# Shaping a nanobody against a bacterial glutaredoxin

A phenylalanine sits beside a proline between the two active-site cysteines of this bacterial glutaredoxin, a small redox protein. Around its ring lie hydrophobic helix faces, a stretch of loop and the acidic start of another helix. This surface was the target for a ranked series of nanobody variants.

Target sequence: MSPLLCYTGEFLVPRIKLYTTKSCPFCIAAKNLLKINNLRFEEIDLTSRAELRLEISTKYNWRTVPLIIIDDKFIGGFDELNRLNNEGRLV

Starting nanobody: EVQLVESGGGLVQPGRSLTLSCAASGSDSNLYAAGWYRQAPGKQRELVAAIVTKYTDYADSVKGRFTISRDNAKNSIYLQMNSLRPEDTALYYCARLDGENAWKVYWGQGTQVTVSS

Structure prediction before any mutation:
Amino acid sequence: MSPLLCYTGEFLVPRIKLYTTKSCPFCIAAKNLLKINNLRFEEIDLTSRAELRLEISTKYNWRTVPLIIIDDKFIGGFDELNRLNNEGRLV
Amino acid sequence: EVQLVESGGGLVQPGRSLTLSCAASGSDSNLYAAGWYRQAPGKQRELVAAIVTKYTDYADSVKGRFTISRDNAKNSIYLQMNSLRPEDTALYYCARLDGENAWKVYWGQGTQVTVSS
Repeated sequence: MSPLLCYTGEFLVPRIKLYTTKSCPFCIAAKNLLKINNLRFEEIDLTSRAELRLEISTKYNWRTVPLIIIDDKFIGGFDELNRLNNEGRLV
Repeated sequence: EVQLVESGGGLVQPGRSLTLSCAASGSDSNLYAAGWYRQAPGKQRELVAAIVTKYTDYADSVKGRFTISRDNAKNSIYLQMNSLRPEDTALYYCARLDGENAWKVYWGQGTQVTVSS
């Protein structure tokens, strides 16, 4: 039995997580950037979820959406994701 | 302060085309993130098309018919509207978006599009 086969990554939970709201053009741009790169992601919609939004904003000291996590590390929002992509560090 | 000036609205017959233009001026007037919204009488303002860097998105009701574009040299965005329908009748607003610091939207005055026989 190999515990490495239970490791996060390619099969159990997407390595990329996005916290978003409805009607958020930067959130749409982030999702499209990931889709064009054939990257899977989990989306957590914070619309009408004020307690969760406050919790997440406080945890990461980040008040806007998208709020993006890659490999359990907070990286920022769309501008940071786009920079990683342009630098060839996303794929 | 950003100023946005829309133009190109008018009365057109169903099935025809129309191009809206929006020129940005003033301090910090970049259109890195921008879009077109519309508001029909008695309805809420809704997003029609957005462009953030090179990424575009469209309301489902206009996909395949409308195209947003940006010309950085003219500091302008455009909305090409093809196959217009009566339900596209609305006041169309250019918008410049600021998502990183807080949701702040800079609005133009709007340009009326009326699609009627």

Nothing was tested at the bench, and all structures and effects on binding are computed predictions. Residues are numbered sequentially along each chain, without an antibody numbering scheme. Each round made substitutions in the best design so far, called the reference, within its binding loops CDR1, CDR2 and CDR3.

## The surface around target Phe78

Round 1 introduced Tyr32Trp/Tyr55Val. Binder Tyr32, in CDR1, had packed against target Asp79 and hydrogen-bonded to it, while Tyr55, in CDR2, had covered target Ala29, Leu33, Ile36 and Phe78. The predicted outcome for binding was a decline, and the variant could not be placed reliably on the target. Valine was probably too short to span that hydrophobic patch, although the tryptophan may also have contributed.

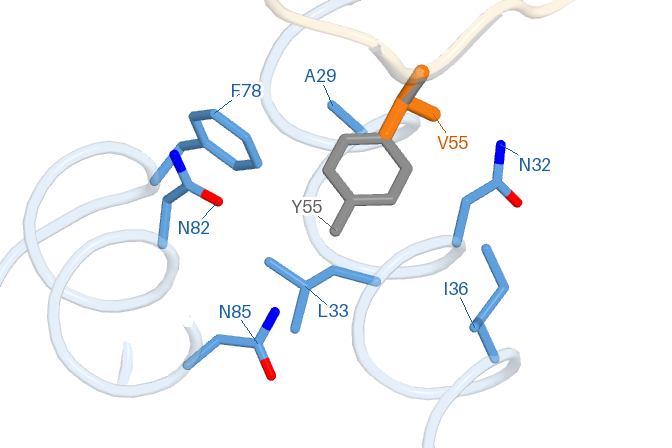
Tyr55Val laid onto the earlier pose, with the old side chain gray, the new one orange and target residues including Ala29, Leu33, Ile36 and Phe78 blue. In every panel, a dashed line is a polar contact in that particular model; a bond that most other predictions lack is treated as absent in the text.

In round 2, Gly99Glu added a side chain to a CDR3 residue that had only grazed target Phe26. The binder ended up with better predicted binding and became the reference. Glu99 lay against target Phe26, Gly77 and Phe78 and hydrogen-bonded to the backbone of Phe78 and Asp79. These last residues begin a helix, where exposed amide groups commonly welcome a carboxylate. That fit apparently outweighed repulsion from target Asp79 and Glu80, as well as the loss of binder Thr56's backbone bond to target Asn32 and of binder Trp103's contact with target Cys24.

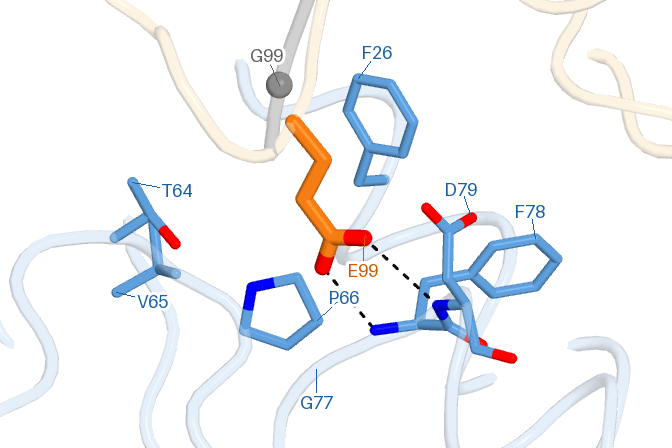
Gly99Glu beside target Phe26, Gly77, Phe78 and Asp79.

Round 3, Glu99Met, exchanged that backbone-bonded carboxylate for a flexible, uncharged side chain. Modelled binding showed a large regression from the reference, with no dependable pose. Methionine has a similar reach and avoids the charge repulsion, so the result suggested that glutamate's hydrogen bonds mattered more than filling the space.

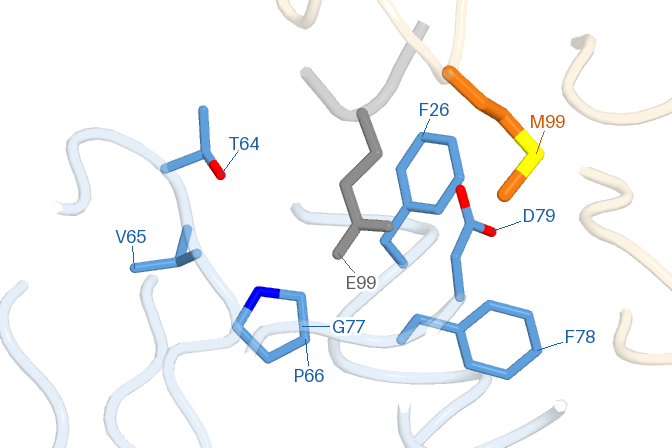
Glu99Met laid onto the earlier pose, near target Phe26, Gly77, Phe78 and Asp79.

## Packing around target Pro25 and Phe26

Round 4 made the change Val52Ile/Thr53Gly/Leu97Phe. In CDR2, Val52 had nestled among target Pro25, Phe26, Ala29 and Phe78, and Thr53 had touched Phe78. In CDR3, Leu97 had rested on target Pro25 and Phe26. The outcome was a steep decline in predicted binding, and no convincing complex emerged. Crowding by the larger residues and lost packing at position 53 were both plausible causes.

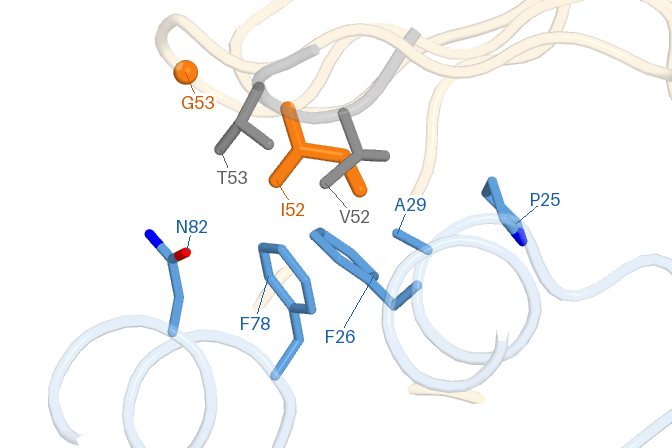
Val52Ile/Thr53Gly with target Pro25, Phe26, Ala29, Phe78 and Asn82.

Round 5, Leu97Ala/Glu99His, shortened the leucine lying on target Pro25 and Phe26 and replaced the glutamate at the start of the target helix. The binder was predicted to bind far worse, and its position was uncertain. It probably gave up both hydrophobic packing and backbone hydrogen bonds, though their costs could not be separated.

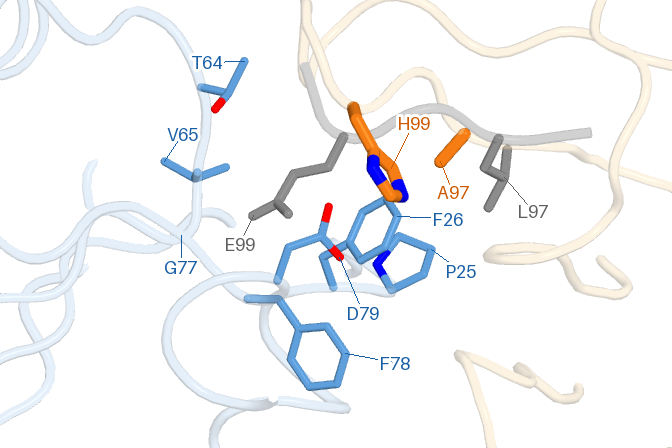
Leu97Ala/Glu99His near target Pro25, Phe26, Phe78 and Asp79.

Round 6 took Val52Ile alone, adding one carbon to the side chain enclosed by target Pro25, Phe26, Ala29 and Phe78. The computed result was a regression from the reference. Isoleucine kept the same partners, but binder Ala50 lost its contact with target Pro25. This suggested a snug site in which even a little extra volume displaced neighbouring residues.

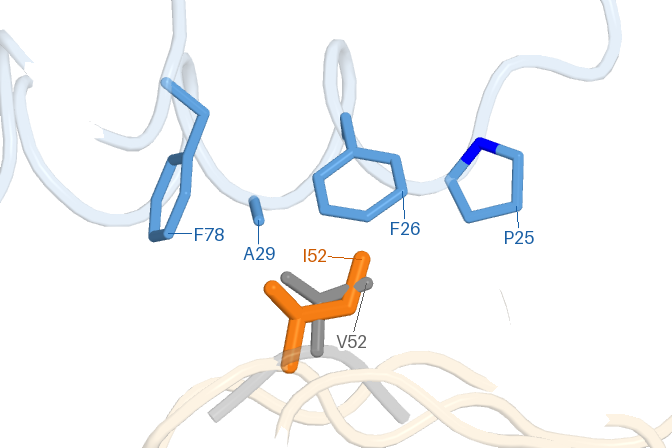
Val52Ile among target Pro25, Phe26, Ala29 and Phe78.

In round 7, Ala50Trp/Val52Tyr/Leu97Phe put aromatic rings at three binder positions that had all touched target Pro25. Predicted binding declined sharply, leaving no trustworthy pose. The rings probably needed more room than this closely packed region offered, but no single substitution could be blamed.

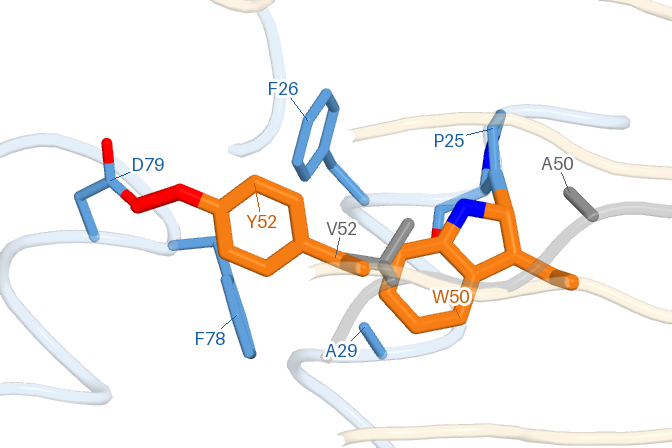
Ala50Trp/Val52Tyr near target Pro25, Phe26, Ala29 and Phe78.

## CDR3 between the target helix and the Thr64 loop

Round 8, Glu99Ile, placed a branched hydrocarbon where glutamate had bonded to the backbone of target Phe78 and Asp79. The binder ended up far worse in modelled binding, without a settled orientation. Like methionine, isoleucine could not reproduce the carboxylate's hydrogen bonds, which strengthened the inference that this position needed a good acceptor.

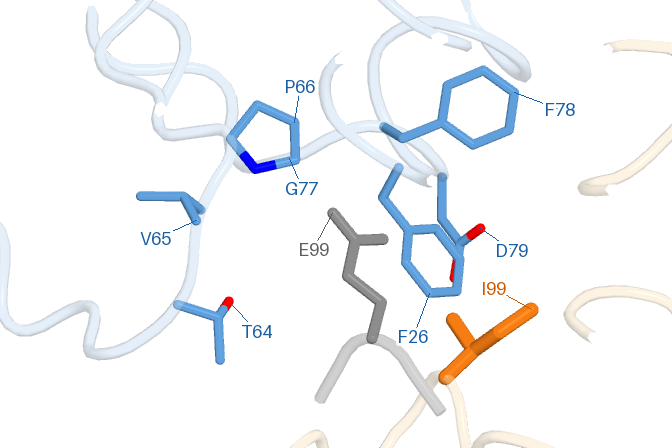
Glu99Ile laid onto the earlier pose, beside target Phe26, Gly77, Phe78 and Asp79.

Round 9 altered CDR3 with Asp98Glu/Glu100Ser/Trp103Tyr. Asp98 had only brushed target Phe26, Glu100 had sat near the like charge of target Glu80, and Trp103 had no consistent partner in the reference. The prediction was an improvement, and all three substitutions were carried forward.

Tyr103 packed against target Phe26 and Thr64 and hydrogen-bonded to the backbone of Val65. Ser100 made a backbone hydrogen bond with target Thr64, while Glu98 remained marginal. Binder Glu99 also gained contact with target Asp79, and binder Asn101 bonded to the backbone of target Arg63. Reduced repulsion and a closer fit to the loop may both have helped.

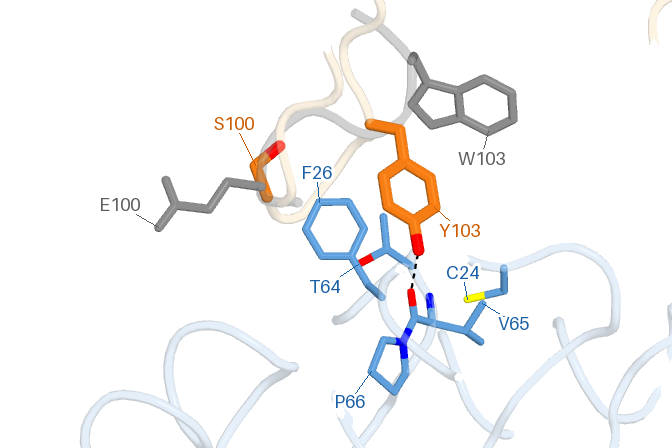
Glu100Ser/Trp103Tyr, with the old binder laid onto the new pose, near target Phe26, Thr64 and Val65.

In round 10, Asn101Asp replaced the amide that had bonded to the backbone of target Arg63. The predicted outcome was essentially no change, and the reference was retained. Asp101 had no regular partner, and the Ser100 bond to target Thr64 disappeared, as did packing of binder Leu47 on target Pro25 and of Glu99 on target Asp79. These contacts therefore seemed to contribute little.

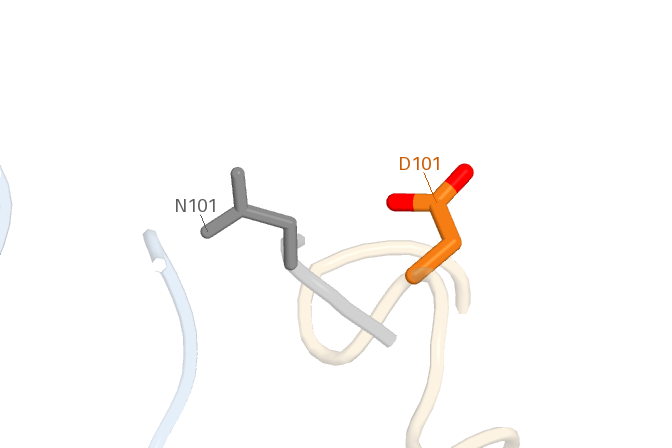
Asn101Asp, with the old binder laid onto the new pose and no target residue close enough to be drawn.

## The central patch and its flanks

Round 11 combined Val52Met/Asp57Glu, lengthening both the valine beside target Pro25 and Phe26 and the CDR2 aspartate resting on target Ile28. The binder was expected to bind far worse, and no reliable complex was found. Crowding at position 52 would agree with round 6, although an effect of Glu57 could not be excluded.

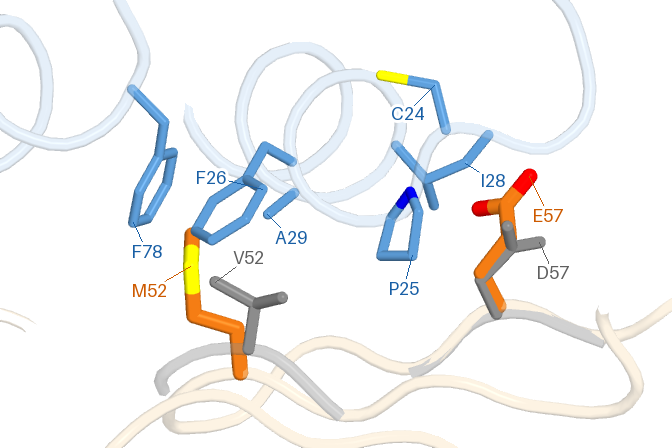
Val52Met/Asp57Glu laid onto the earlier pose, near target Pro25, Phe26, Ile28 and Phe78.

Round 12 introduced Glu99Lys/Ala102Gly/Tyr103Phe. Glu99 had capped the target helix, Ala102 had lightly touched target Thr64, and Tyr103 had bonded to the backbone of target Val65. Computed binding fell far below the reference, with the pose unresolved. Lysine might seem suited to target Asp79 and Glu80, but it cannot accept hydrogen bonds from backbone amides. Loss of the tyrosine hydroxyl and a more flexible loop may have added to the cost.

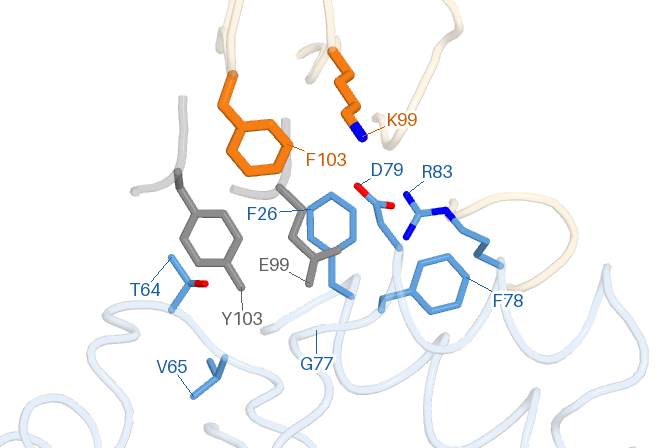
Glu99Lys/Tyr103Phe laid onto the earlier pose, near target Phe26, Val65, Phe78 and Asp79.

In round 13, Val52Ile/Thr53Asn/Leu97Glu changed residues that together had covered target Pro25, Phe26, Ala29 and Phe78. The outcome was a large predicted decline, with no credible placement. Ile52 had been unfavourable alone, and putting a charge against the nonpolar rings of target Pro25 and Phe26 plausibly deepened the loss. The role of Asn53 remained unknown.

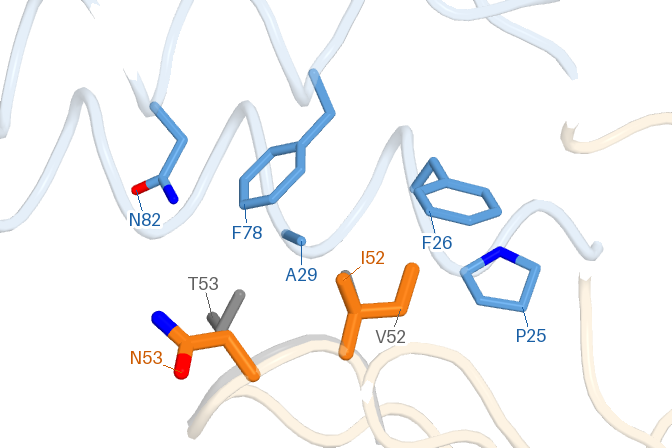
Val52Ile/Thr53Asn laid onto the earlier pose, beside target Pro25, Phe26, Phe78 and Asn82.

Round 14 made the substitutions Asp57Glu/Glu98Asp/Tyr103Phe. Asp57 had contacted target Ile28, Glu98 had skimmed target Phe26, and Tyr103 had engaged target Phe26, Thr64 and Val65. The binder ended up far worse in predicted binding and lacked a well-defined pose. Since Asp98 had been tolerated in earlier references, the missing hydroxyl or the longer acid at position 57 seemed likelier causes. Neither was examined alone.

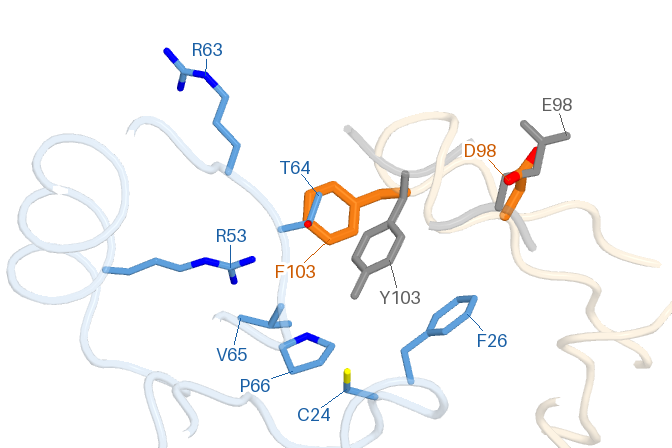
Glu98Asp/Tyr103Phe with target Phe26, Arg63, Thr64 and Val65.

## The rim at target Ile28 and Asn82

Round 15, Asp57Phe, replaced the small acid on target Ile28 with an aromatic ring. Modelled binding regressed from the reference. Phe57 still touched Ile28 and also reached target Ser23, so the contacts did not explain the decline.

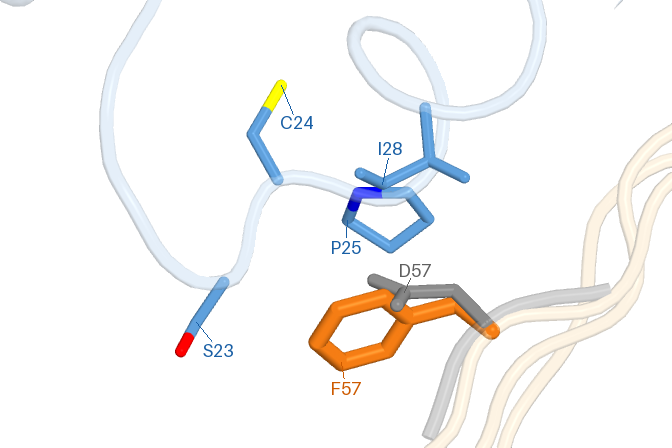
Asp57Phe beside target Ser23, Cys24, Pro25 and Ile28.

Round 16 introduced Thr53Asp/Ala102Pro. Binder Thr53 had leaned on target Phe78, and Ala102 had scarcely reached target Thr64. The predicted outcome was an improvement, and this variant became the reference. Asp53 kept the Phe78 contact and added a hydrogen bond to target Asn82, while Pro102 packed against Thr64.

The new bond, the new packing or a stiffer CDR3 could each have contributed. As in round 10, binder Leu47 and Glu99 lost their packing on target Pro25 and Asp79, respectively, and Ser100 lost its bond to target Thr64, again suggesting that these were dispensable.

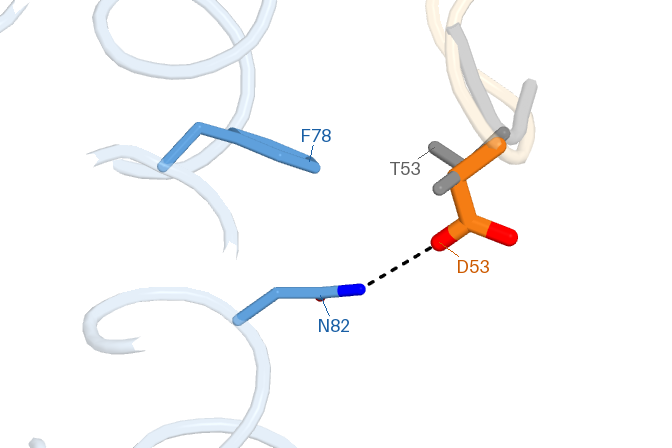
Thr53Asp beside target Phe78 and Asn82.

Round 17 made the change Tyr32Asn/Thr56Ile/Asp57Tyr. In the reference, binder Tyr32 hydrogen-bonded to target Asn82, Thr56 again had its backbone bond with target Asn32, and Asp57 lay on target Ile28. The binder was predicted to bind worse. Its new Asn32 found no steady partner, Ile56 only grazed target Asn32, and Tyr57 stayed on Ile28. The lost hydrogen bonds offered one explanation, and the ring at position 57, echoing round 15, offered another.

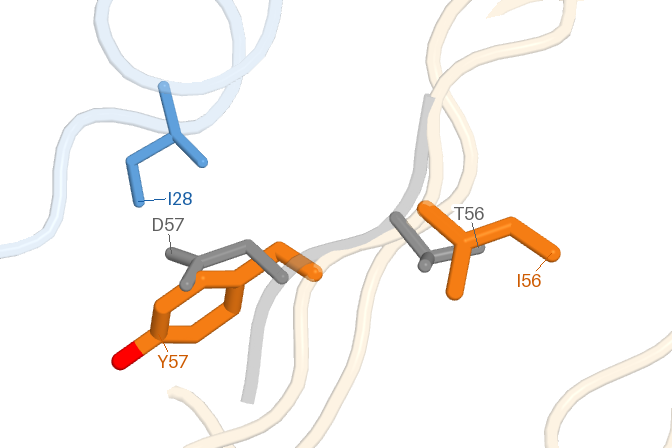
Thr56Ile/Asp57Tyr with target Ile28.

## The whole interface

The best design was that of round 16, whose predicted binding was far better than that of the start. It carried Thr53Asp/Asp98Glu/Gly99Glu/Glu100Ser/Ala102Pro/Trp103Tyr, and its interface was modelled with confidence.

Final nanobody: EVQLVESGGGLVQPGRSLTLSCAASGSDSNLYAAGWYRQAPGKQRELVAAIVDKYTDYADSVKGRFTISRDNAKNSIYLQMNSLRPEDTALYYCARLEESNPYKVYWGQGTQVTVSS

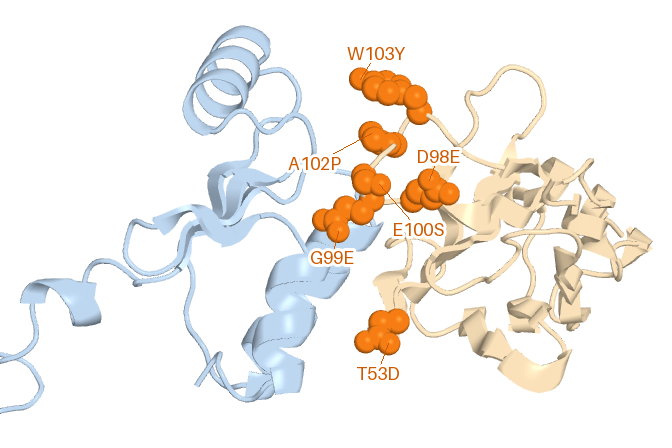
The final complex, with the target pale blue, the binder pale orange and the side chains that differ from the start as orange spheres.

The predictions favoured a binder that fitted closely around target Pro25, Phe26 and Phe78. Binder Ala33, Ala50, Val52 and Leu97 supplied compact nonpolar side chains, while Tyr55 spread over the adjoining helix face. The clearest preferences were for valine over isoleucine at position 52 and for glutamate at position 99, where it bonded to the backbone at the start of the target helix despite the nearby acids.

At the edges, the favoured binder offered Tyr32 and Asp53 to target Asn82, kept Asp57 on target Ile28, and carried Ser100, Pro102 and Tyr103 near the Thr64 loop. Most of this evidence came from grouped substitutions, and Tyr103 was not among the steady contacts of the final complex. The predictions argued against extra bulk at position 52, an aromatic ring at 57, and hydrophobic or basic replacements at 99. With less certainty, they also argued against giving up Tyr55, Leu97 or the hydroxyl of Tyr103.